# A minibinder interface on 3-hydroxyacyl-ACP dehydratase

The target was a Bacteroidota 3-hydroxyacyl-ACP dehydratase, an enzyme of fatty acid synthesis. Its binding site combined a largely nonpolar helical surface, a stretch of strand and several loops bearing aromatic residues.

Target sequence: MILQKSSFFTIKHIKQEEKGIAALLEINPGHTIFEGHFPGQPVVPGVCMLQMIKEVAEKALSRSLFLQEAAQIKYLQVLVPVAGAAVDLNIEWKTGLSFNASLKEGEQTIMKMSGIFQ

Starting binder, 92 residues: GKELEALIELLVDMVAMSNIDPDQAIDDMSPGGMKPTVKMLERWLKAMKKVLKRYEKKLKKTGSKRAKRAVKKLKAMIKAAKKRLKAARAAQ

This is the structural model for those sequences.
């Protein structure tokens, strides 16, 4: 829970269903990562999006996970951290811990991927 | 400082345990075509070198396959970041 412990993001709402996980996230624009990424132009790093997906899945499943595979990663929009702005995370289970995931801000898809947890 | 090193450790651990390419990992830090500045790349490289020292000590102590993969991937990430830094300096 590295990013949650450092207050990089918070989970405002999380719902686990049989076919997946839906979570509402808020990213902390005051996090010190944004002083360096990038000065004067805060942007959420792609690796932080992958880690947020992992941490949300870990919370929902109440277990530790490793991201064994990350495939077909597409960063469609830059995600700028804005206080109080909601980011929607959806994880859809395929077989076992194989999954599709997307991050959205309103109607705009920020990022999507498929992967395998272990 | 310490927050950037923690981010680098996170990235290295993901790259070492997955099929993510080190060059792609560096490029994905700037999604949407956003290019990091010379100062950003210098800060990243400094942090990566510090993390590399810690992971090399871990490898020496444990000999673990995980530590060995992490060291190898981090070296490749440093090489990828140096390439971006050279290009960024040339574009100034």
């Amino acid at each position: 829970m590295i990013l949650q412990k450092s207050s990089f993001f918070t989970i405002k709402h999380i719902k686990q269903e049989e076919k997946g996980i839906a979570a509402l996230l808020e990213i902390n624009p005051g996090h010190t990562i944004f002083e360096g990424h990038f000065p004067g132009q805060p942007v959420v790093p792609g690796v932080c999006m992958l880690q947020m997906i992992k941490e949300v899945a870990e919370k929902a499943l109440s277990r530790s996970l490793f991201l064994q595979e990350a495939a077909q990663i597409k960063y469609l929009q830059v995600l700028v951290p804005v206080a109080g702005a909601a980011v929607d995370l959806n994880i859809e289970w395929k077989t076992g811990l194989s999954f599709n995931a997307s991050l959205k801000e309103g109607e705009q898809t920020i990022m999507k991927m498929s992967g395998i947890f272990q | 400082g310490k927050e950037l090193e923690a981010l680098i450790e996170l990235l290295v651990d993901m790259v070492a345990m997955s099929n993510i390419d080190p060059d792609q990992a560096i490029d994905d830090m700037s999604p949407g075509g956003m290019k990091p500045t010379v100062k950003m790349l210098e800060r990243w490289l400094k942090a990566m070198k510090k993390v590399l020292k810690r992971y090399e000590k871990k490898l020496k102590k444990t000999g673990s396959k995980r530590a060995k993969r992490a060291v190898k991937k981090l070296k490749a990430m440093i090489k990828a970041a140096k390439k971006r830094l050279k290009a960024a300096r040339a574009a100034q």

All structures and outcomes here came from model predictions rather than experiments. Each variant was compared with the baseline, the best design up to that point, and substitutions were carried forward only where stated.

## Helix 2 and the loop after it

S30G removed the side chain of a binder loop serine that lay against target F38. In this variant, the predicted interaction with the target was strengthened, and it became the baseline. The binder shifted, and G30 formed a backbone hydrogen bond with target G46. Glycine adopts conformations that are costly for other residues, which probably let the two main chains meet.

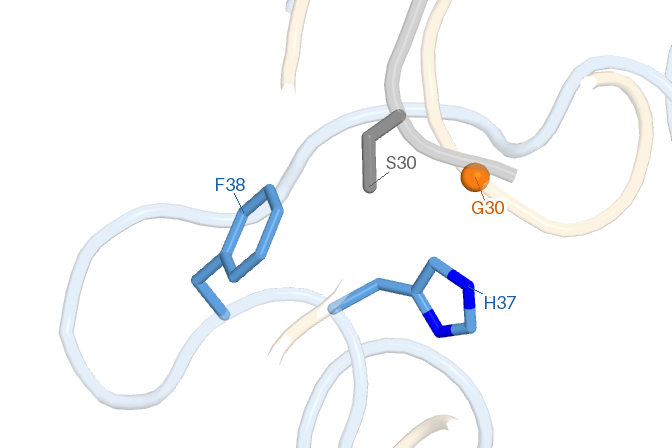
S30G near target H37 and F38, with the old side chain gray, the new one orange and target residues blue. These views use one predicted model apiece and draw its polar contacts as dashes; the discussion ignores those that don't recur across predictions.

M29L replaced a methionine in binder helix 2 that grazed target H37, P45 and V47. The bottom line was no change in predicted binding, so methionine stayed. L29 still brushed target P45 and V47, suggesting that either nonpolar side chain served in this setting.

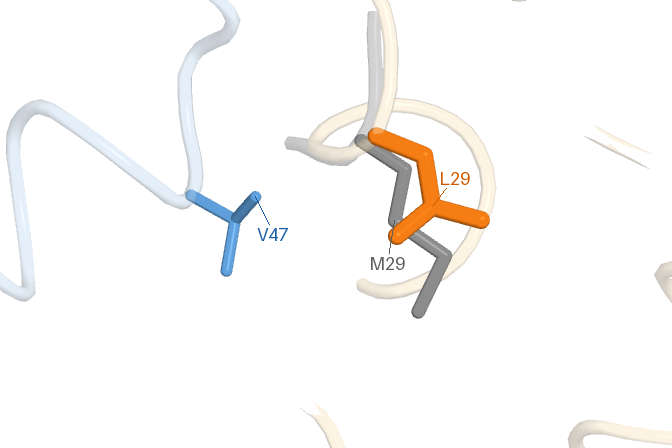
M29L beside target V47.

## Helix 1 and the target's strand

M14N put a short amide in place of a binder methionine that rested on target Q51 and L67. Carrying M14N, the design was predicted to bind more weakly than the baseline. N14 hydrogen-bonded to target Q51 but did not reach L67, and the new bond apparently failed to repay the lost nonpolar contact.

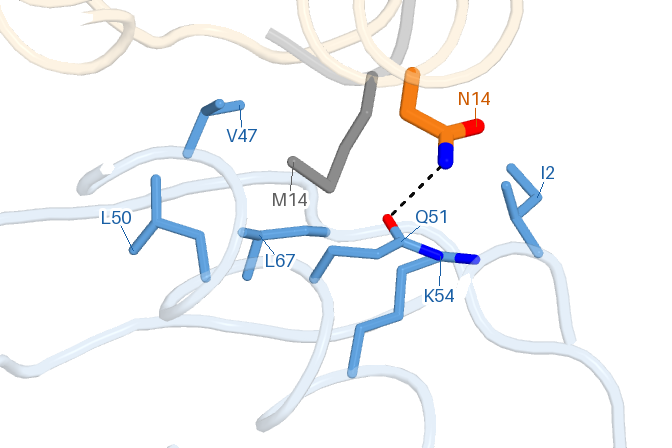
M14N among target I2, V47, L50, Q51, K54 and L67.

M14I exchanged the same methionine, with its contacts to target Q51 and L67, for isoleucine. The modelled interaction was greatly weakened, and the binder could not be placed reliably. Both asparagine and isoleucine are branched and shorter than methionine, so the position probably needed reach and flexibility as well as hydrophobicity.

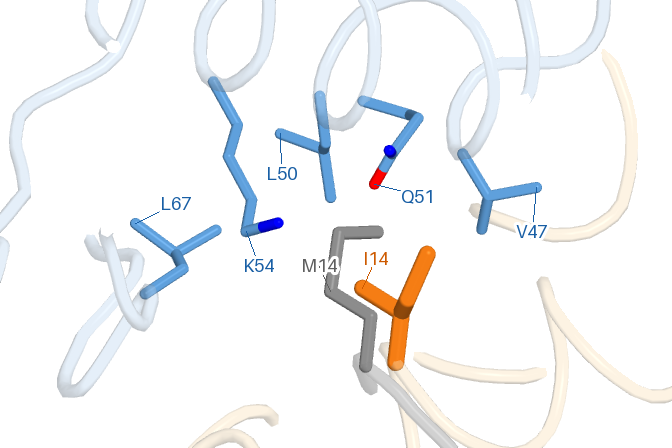
M14I with target V47, L50, Q51, K54 and L67.

N19H changed a binder loop asparagine that paired its backbone with target Q68 and leaned on E69. The predicted result was poorer binding. H19 kept the backbone bond but lay against Q68 instead of E69, suggesting that the ring fitted this strand less well than the small amide.

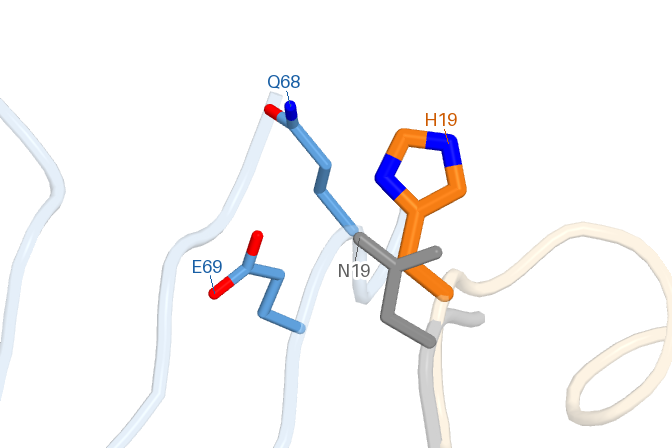
N19H alongside target Q68 and E69.

## The target loop around Y75

G32M added a long side chain to a binder glycine that only skimmed target Y75 and V78. With G32M, the design was expected to be a far weaker binder. M32 contacted target Y75, L76, Q77 and V78, but the binder shifted, and its L4 and L7 lost contacts with target T32, I33 and I2. Making room for methionine may have unseated helix 1.

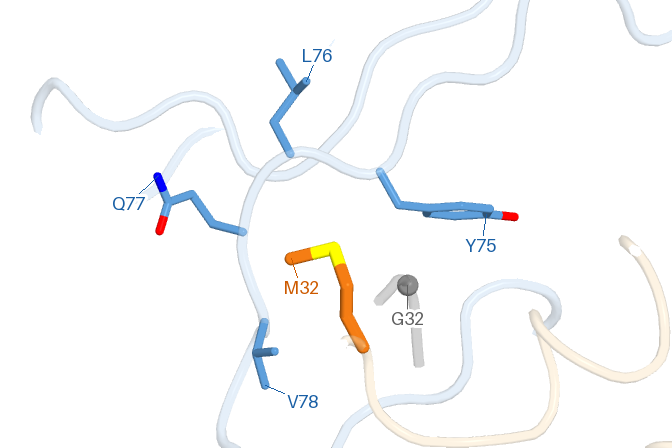
G32M against target Y75, L76, Q77 and V78.

## The faces of helices 1 and 3

V15Q replaced a binder valine in faint contact with target V47. The predicted interaction was preserved, and the baseline stood. Q15 found no lasting partner, and although the binder shifted, the position seemed to contribute little.

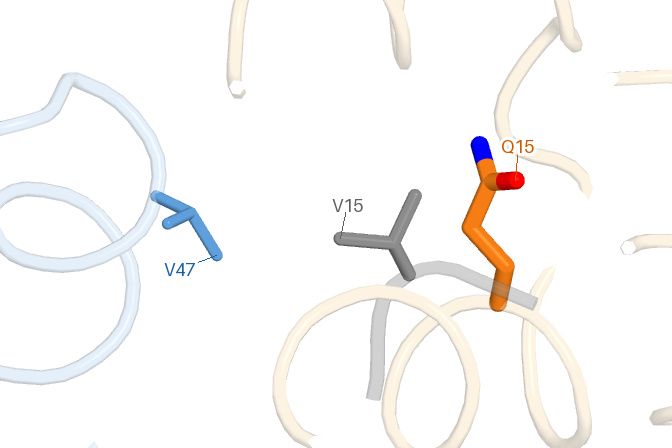
V15Q near target V47.

L11V shortened a binder leucine that sat against target V47 and Q51. The bottom line was much poorer predicted binding. No dependable bound arrangement emerged. Valine was probably too short to fill the space, and it also suits a helix less well.

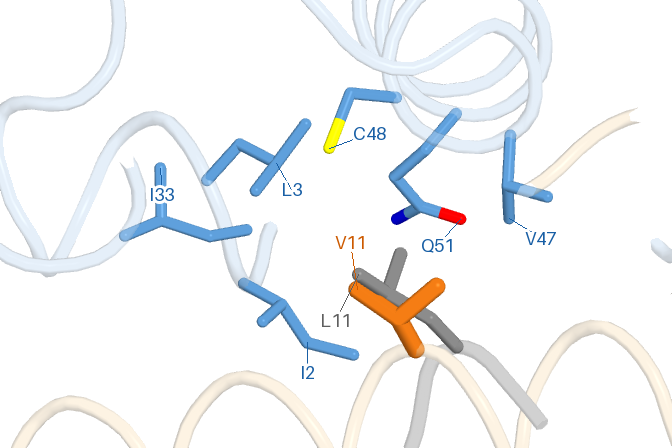
L11V among target I2, L3, I33, V47, C48 and Q51.

R43Q removed the charge of an arginine in binder helix 3 that just reached target G36. Carrying it, the design was predicted to bind no differently, and arginine was retained. Q43 made no persistent contact and the binder settled a little differently, so the arginine apparently added little to this baseline.

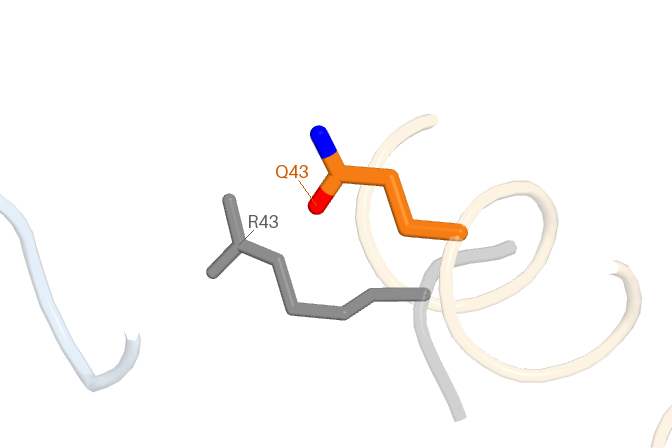
R43Q, with the old binder laid onto the new pose and no target residue close enough to draw.

L11F placed an aromatic ring where the binder leucine had met target V47 and Q51. The computed interaction was greatly weakened. F11 kept both partners and added target C48, but binder D28 lost its hydrogen bonds to target G46 and Y75. Together with L11V, this suggested a space closely matched to leucine in size and shape.

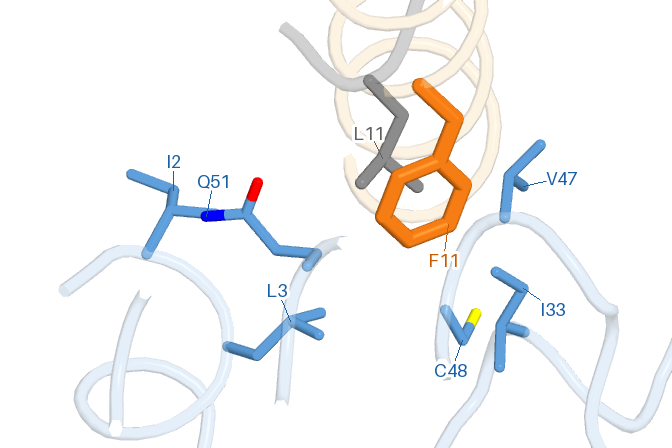
L11F among target I2, L3, I33, V47, C48 and Q51.

G30S/M40W restored serine where the binder backbone bonded to target G46, and enlarged a helix 3 methionine that touched target H37. Predicted binding was poorer. The binder moved, S30 lacked the backbone bond, and W40 lay on target G36. Reversing S30G plausibly contributed, while the effect of tryptophan was not isolated.

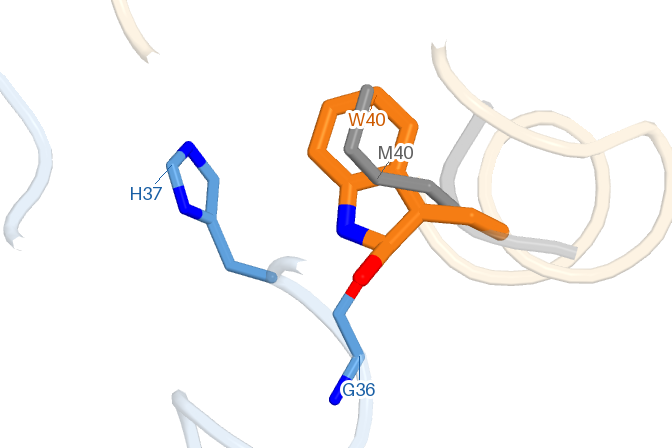
M40W near target G36 and H37, with the old binder laid onto the new pose.

## The loop facing target F38 and V43

P31G replaced a binder proline that pressed against target F38 and V43. Carrying P31G, the design was predicted to be a far stronger binder, and it became the baseline. G31 only brushed target H37, F38, V43, V44 and V78, while binder M34 gained contact with V43. Without the rigid proline ring, the run of three glycines could probably follow the target surface more closely.

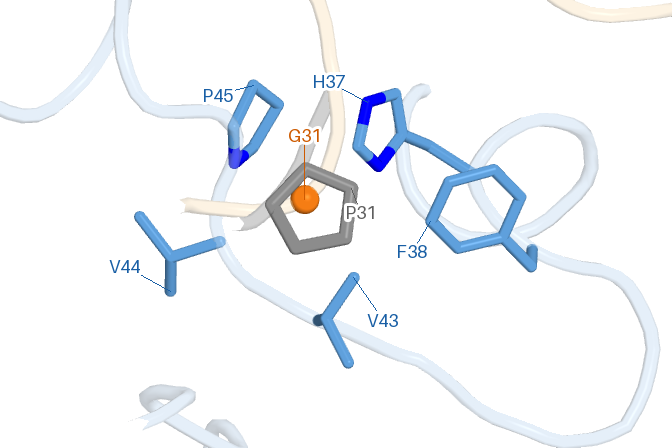
P31G with target H37, F38, V43, V44 and P45.

G32F/M34W enlarged two binder loop residues. G32 had lightly touched target V44, G46, Y75, Q77 and V78, and M34 had rested on F38, V43 and V78. The predicted interaction was greatly weakened. F32 lay along target Y75 through V78, and W34 met F38, Q41 and V43, but the bond from binder G30 to target G46 disappeared. As with G32M, bulk may have crowded the loop, though neither substitution could be blamed alone.

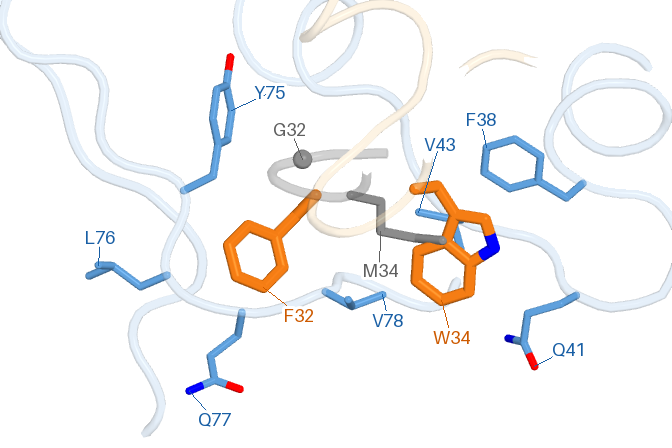
G32F/M34W with target F38, Q41, V43, Y75, L76, Q77 and V78.

## Beyond the rim of the interface

G1D/A80V altered the binder's first residue and a helix 4 alanine, neither in steady contact with the target. The bottom line was improved predicted binding, and both substitutions entered the baseline. Neither new residue engaged the target, though helix 1 traded some contacts, with binder E3 now meeting target T32 and L7 meeting P45. The contacts did not explain the gain or show which substitution mattered.

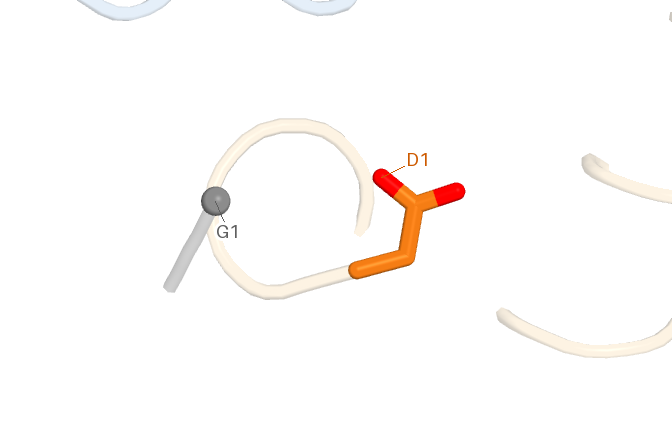
G1D, with the old binder laid onto the new pose and no target residue close enough to draw.

## Backbone contacts in and around helix 2

M29L was tried on this newer baseline, where the backbone of binder M29 hydrogen-bonded to target H37. With leucine, the design was expected to bind more strongly, and it became the baseline. L29 kept the same bond, so the contacts offered no clear reason. The substitution had been neutral earlier, which suggested that its value depended on the intervening changes, perhaps nearby P31G.

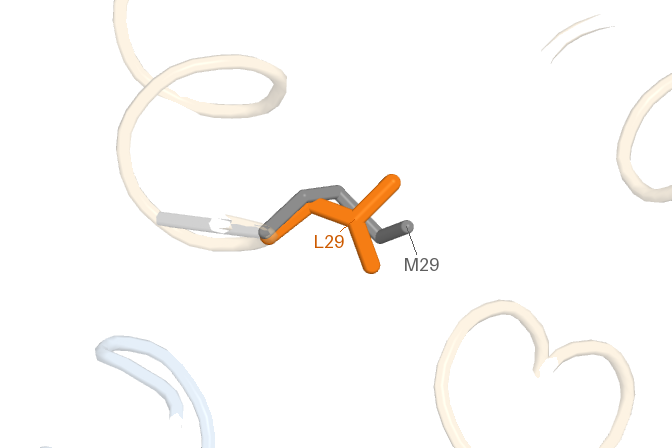
M29L, with no target residue close enough to draw.

D28R reversed the charge of a binder aspartate that made backbone bonds with target G46 and V47, touched L50 and hydrogen-bonded to Y75. The modelled interaction was greatly weakened. R28 kept those contacts and spread over target G46, V47, I73 and Y75. However, binder N19 lost its bond to target A70, and binder Q24 left I73. The long cationic side chain probably disturbed its neighbours.

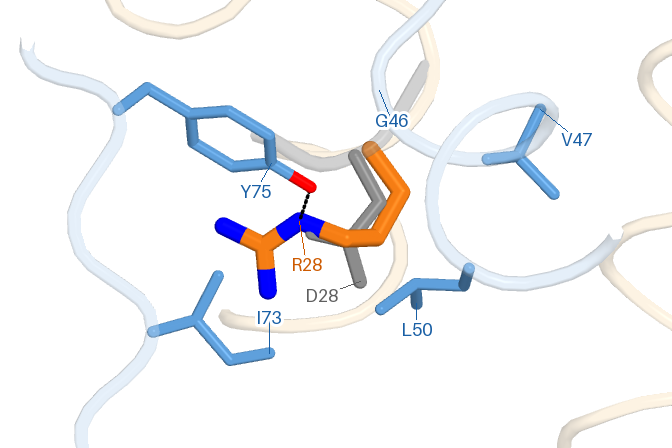
D28R among target G46, V47, L50, I73 and Y75.

N19L replaced the binder asparagine that paired with the backbone of target Q68, touched E69 and bonded to the backbone of A70. The prediction was much poorer binding, with no trustworthy placement of the binder. Leucine is similar in size but has no hydrogen-bonding side chain. Alongside N19H, this pointed to a need for a compact polar group.

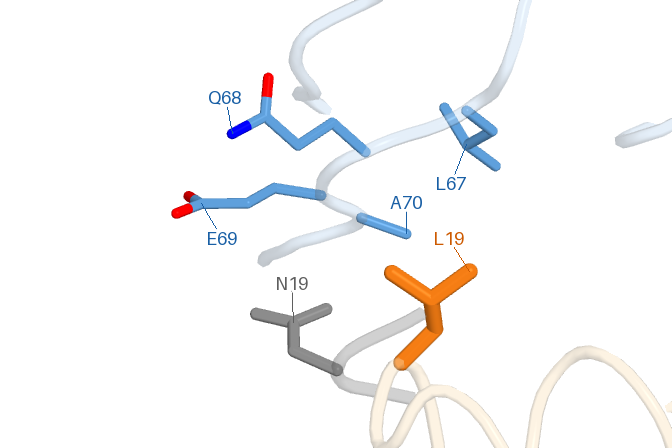
N19L alongside target L67, Q68, E69 and A70.

L29F/R43P changed the binder leucine whose backbone bonded to target H37 and the arginine that now bonded to the backbone of target G36. Carrying both, the design was predicted to be a far weaker binder. F29 kept its bond, P43 had no steady partner, and binder N19 lost its bond to target A70. Proline may have distorted helix 3, or phenylalanine may have crowded its site; the variant could not separate the two.

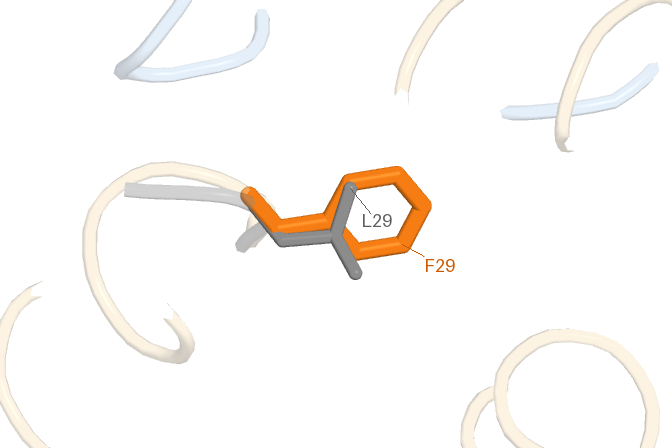
L29F, with no target residue close enough to draw.

## The interface as a whole

The best design carried G1D/M29L/S30G/P31G/A80V. It had a confidently modelled interface and was predicted to bind far better than the start.

Final sequence: DKELEALIELLVDMVAMSNIDPDQAIDDLGGGGMKPTVKMLERWLKAMKKVLKRYEKKLKKTGSKRAKRAVKKLKAMIKVAKKRLKAARAAQ

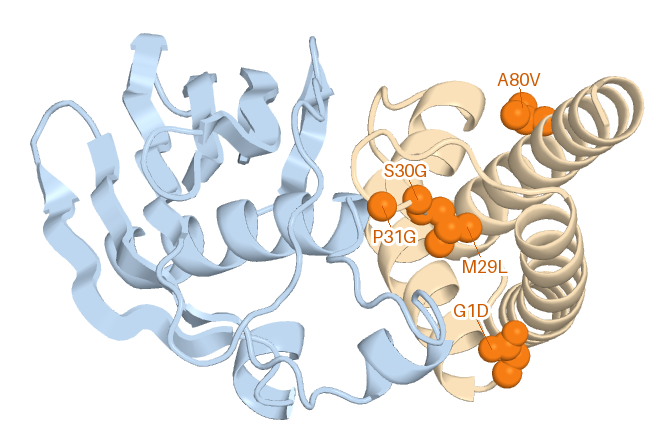
The final complex, with the target pale blue, the binder pale orange and side chains differing from the start as orange spheres.

The predictions favored a nonpolar helix 1 face, with binder L7, L10, L11 and M14 gathered around target V47. Leucine suited position 11, and long, flexible methionine suited position 14. Compact polar residues anchored the binder elsewhere: N19 along the target strand at Q68 and A70, and D28 at target G46, V47 and Y75.

They also favored glycines at binder positions 30 to 32, apparently to bring the main chain close to target G46, with leucine at 29 in the final setting. Binder M34, M40 and W44 covered target F38. Positions 15 and 43 tolerated glutamine where it was tried, and D1 and V80 were supported only as a pair.

The predictions argued against bulk in the glycine loop, resizing L11, shorter branched residues at 14, replacing the N19 amide, arginine at 28 and the L29F/R43P combination. Larger side chains often touched more of this target while lowering predicted binding, so a close backbone fit appeared to matter more than added contact.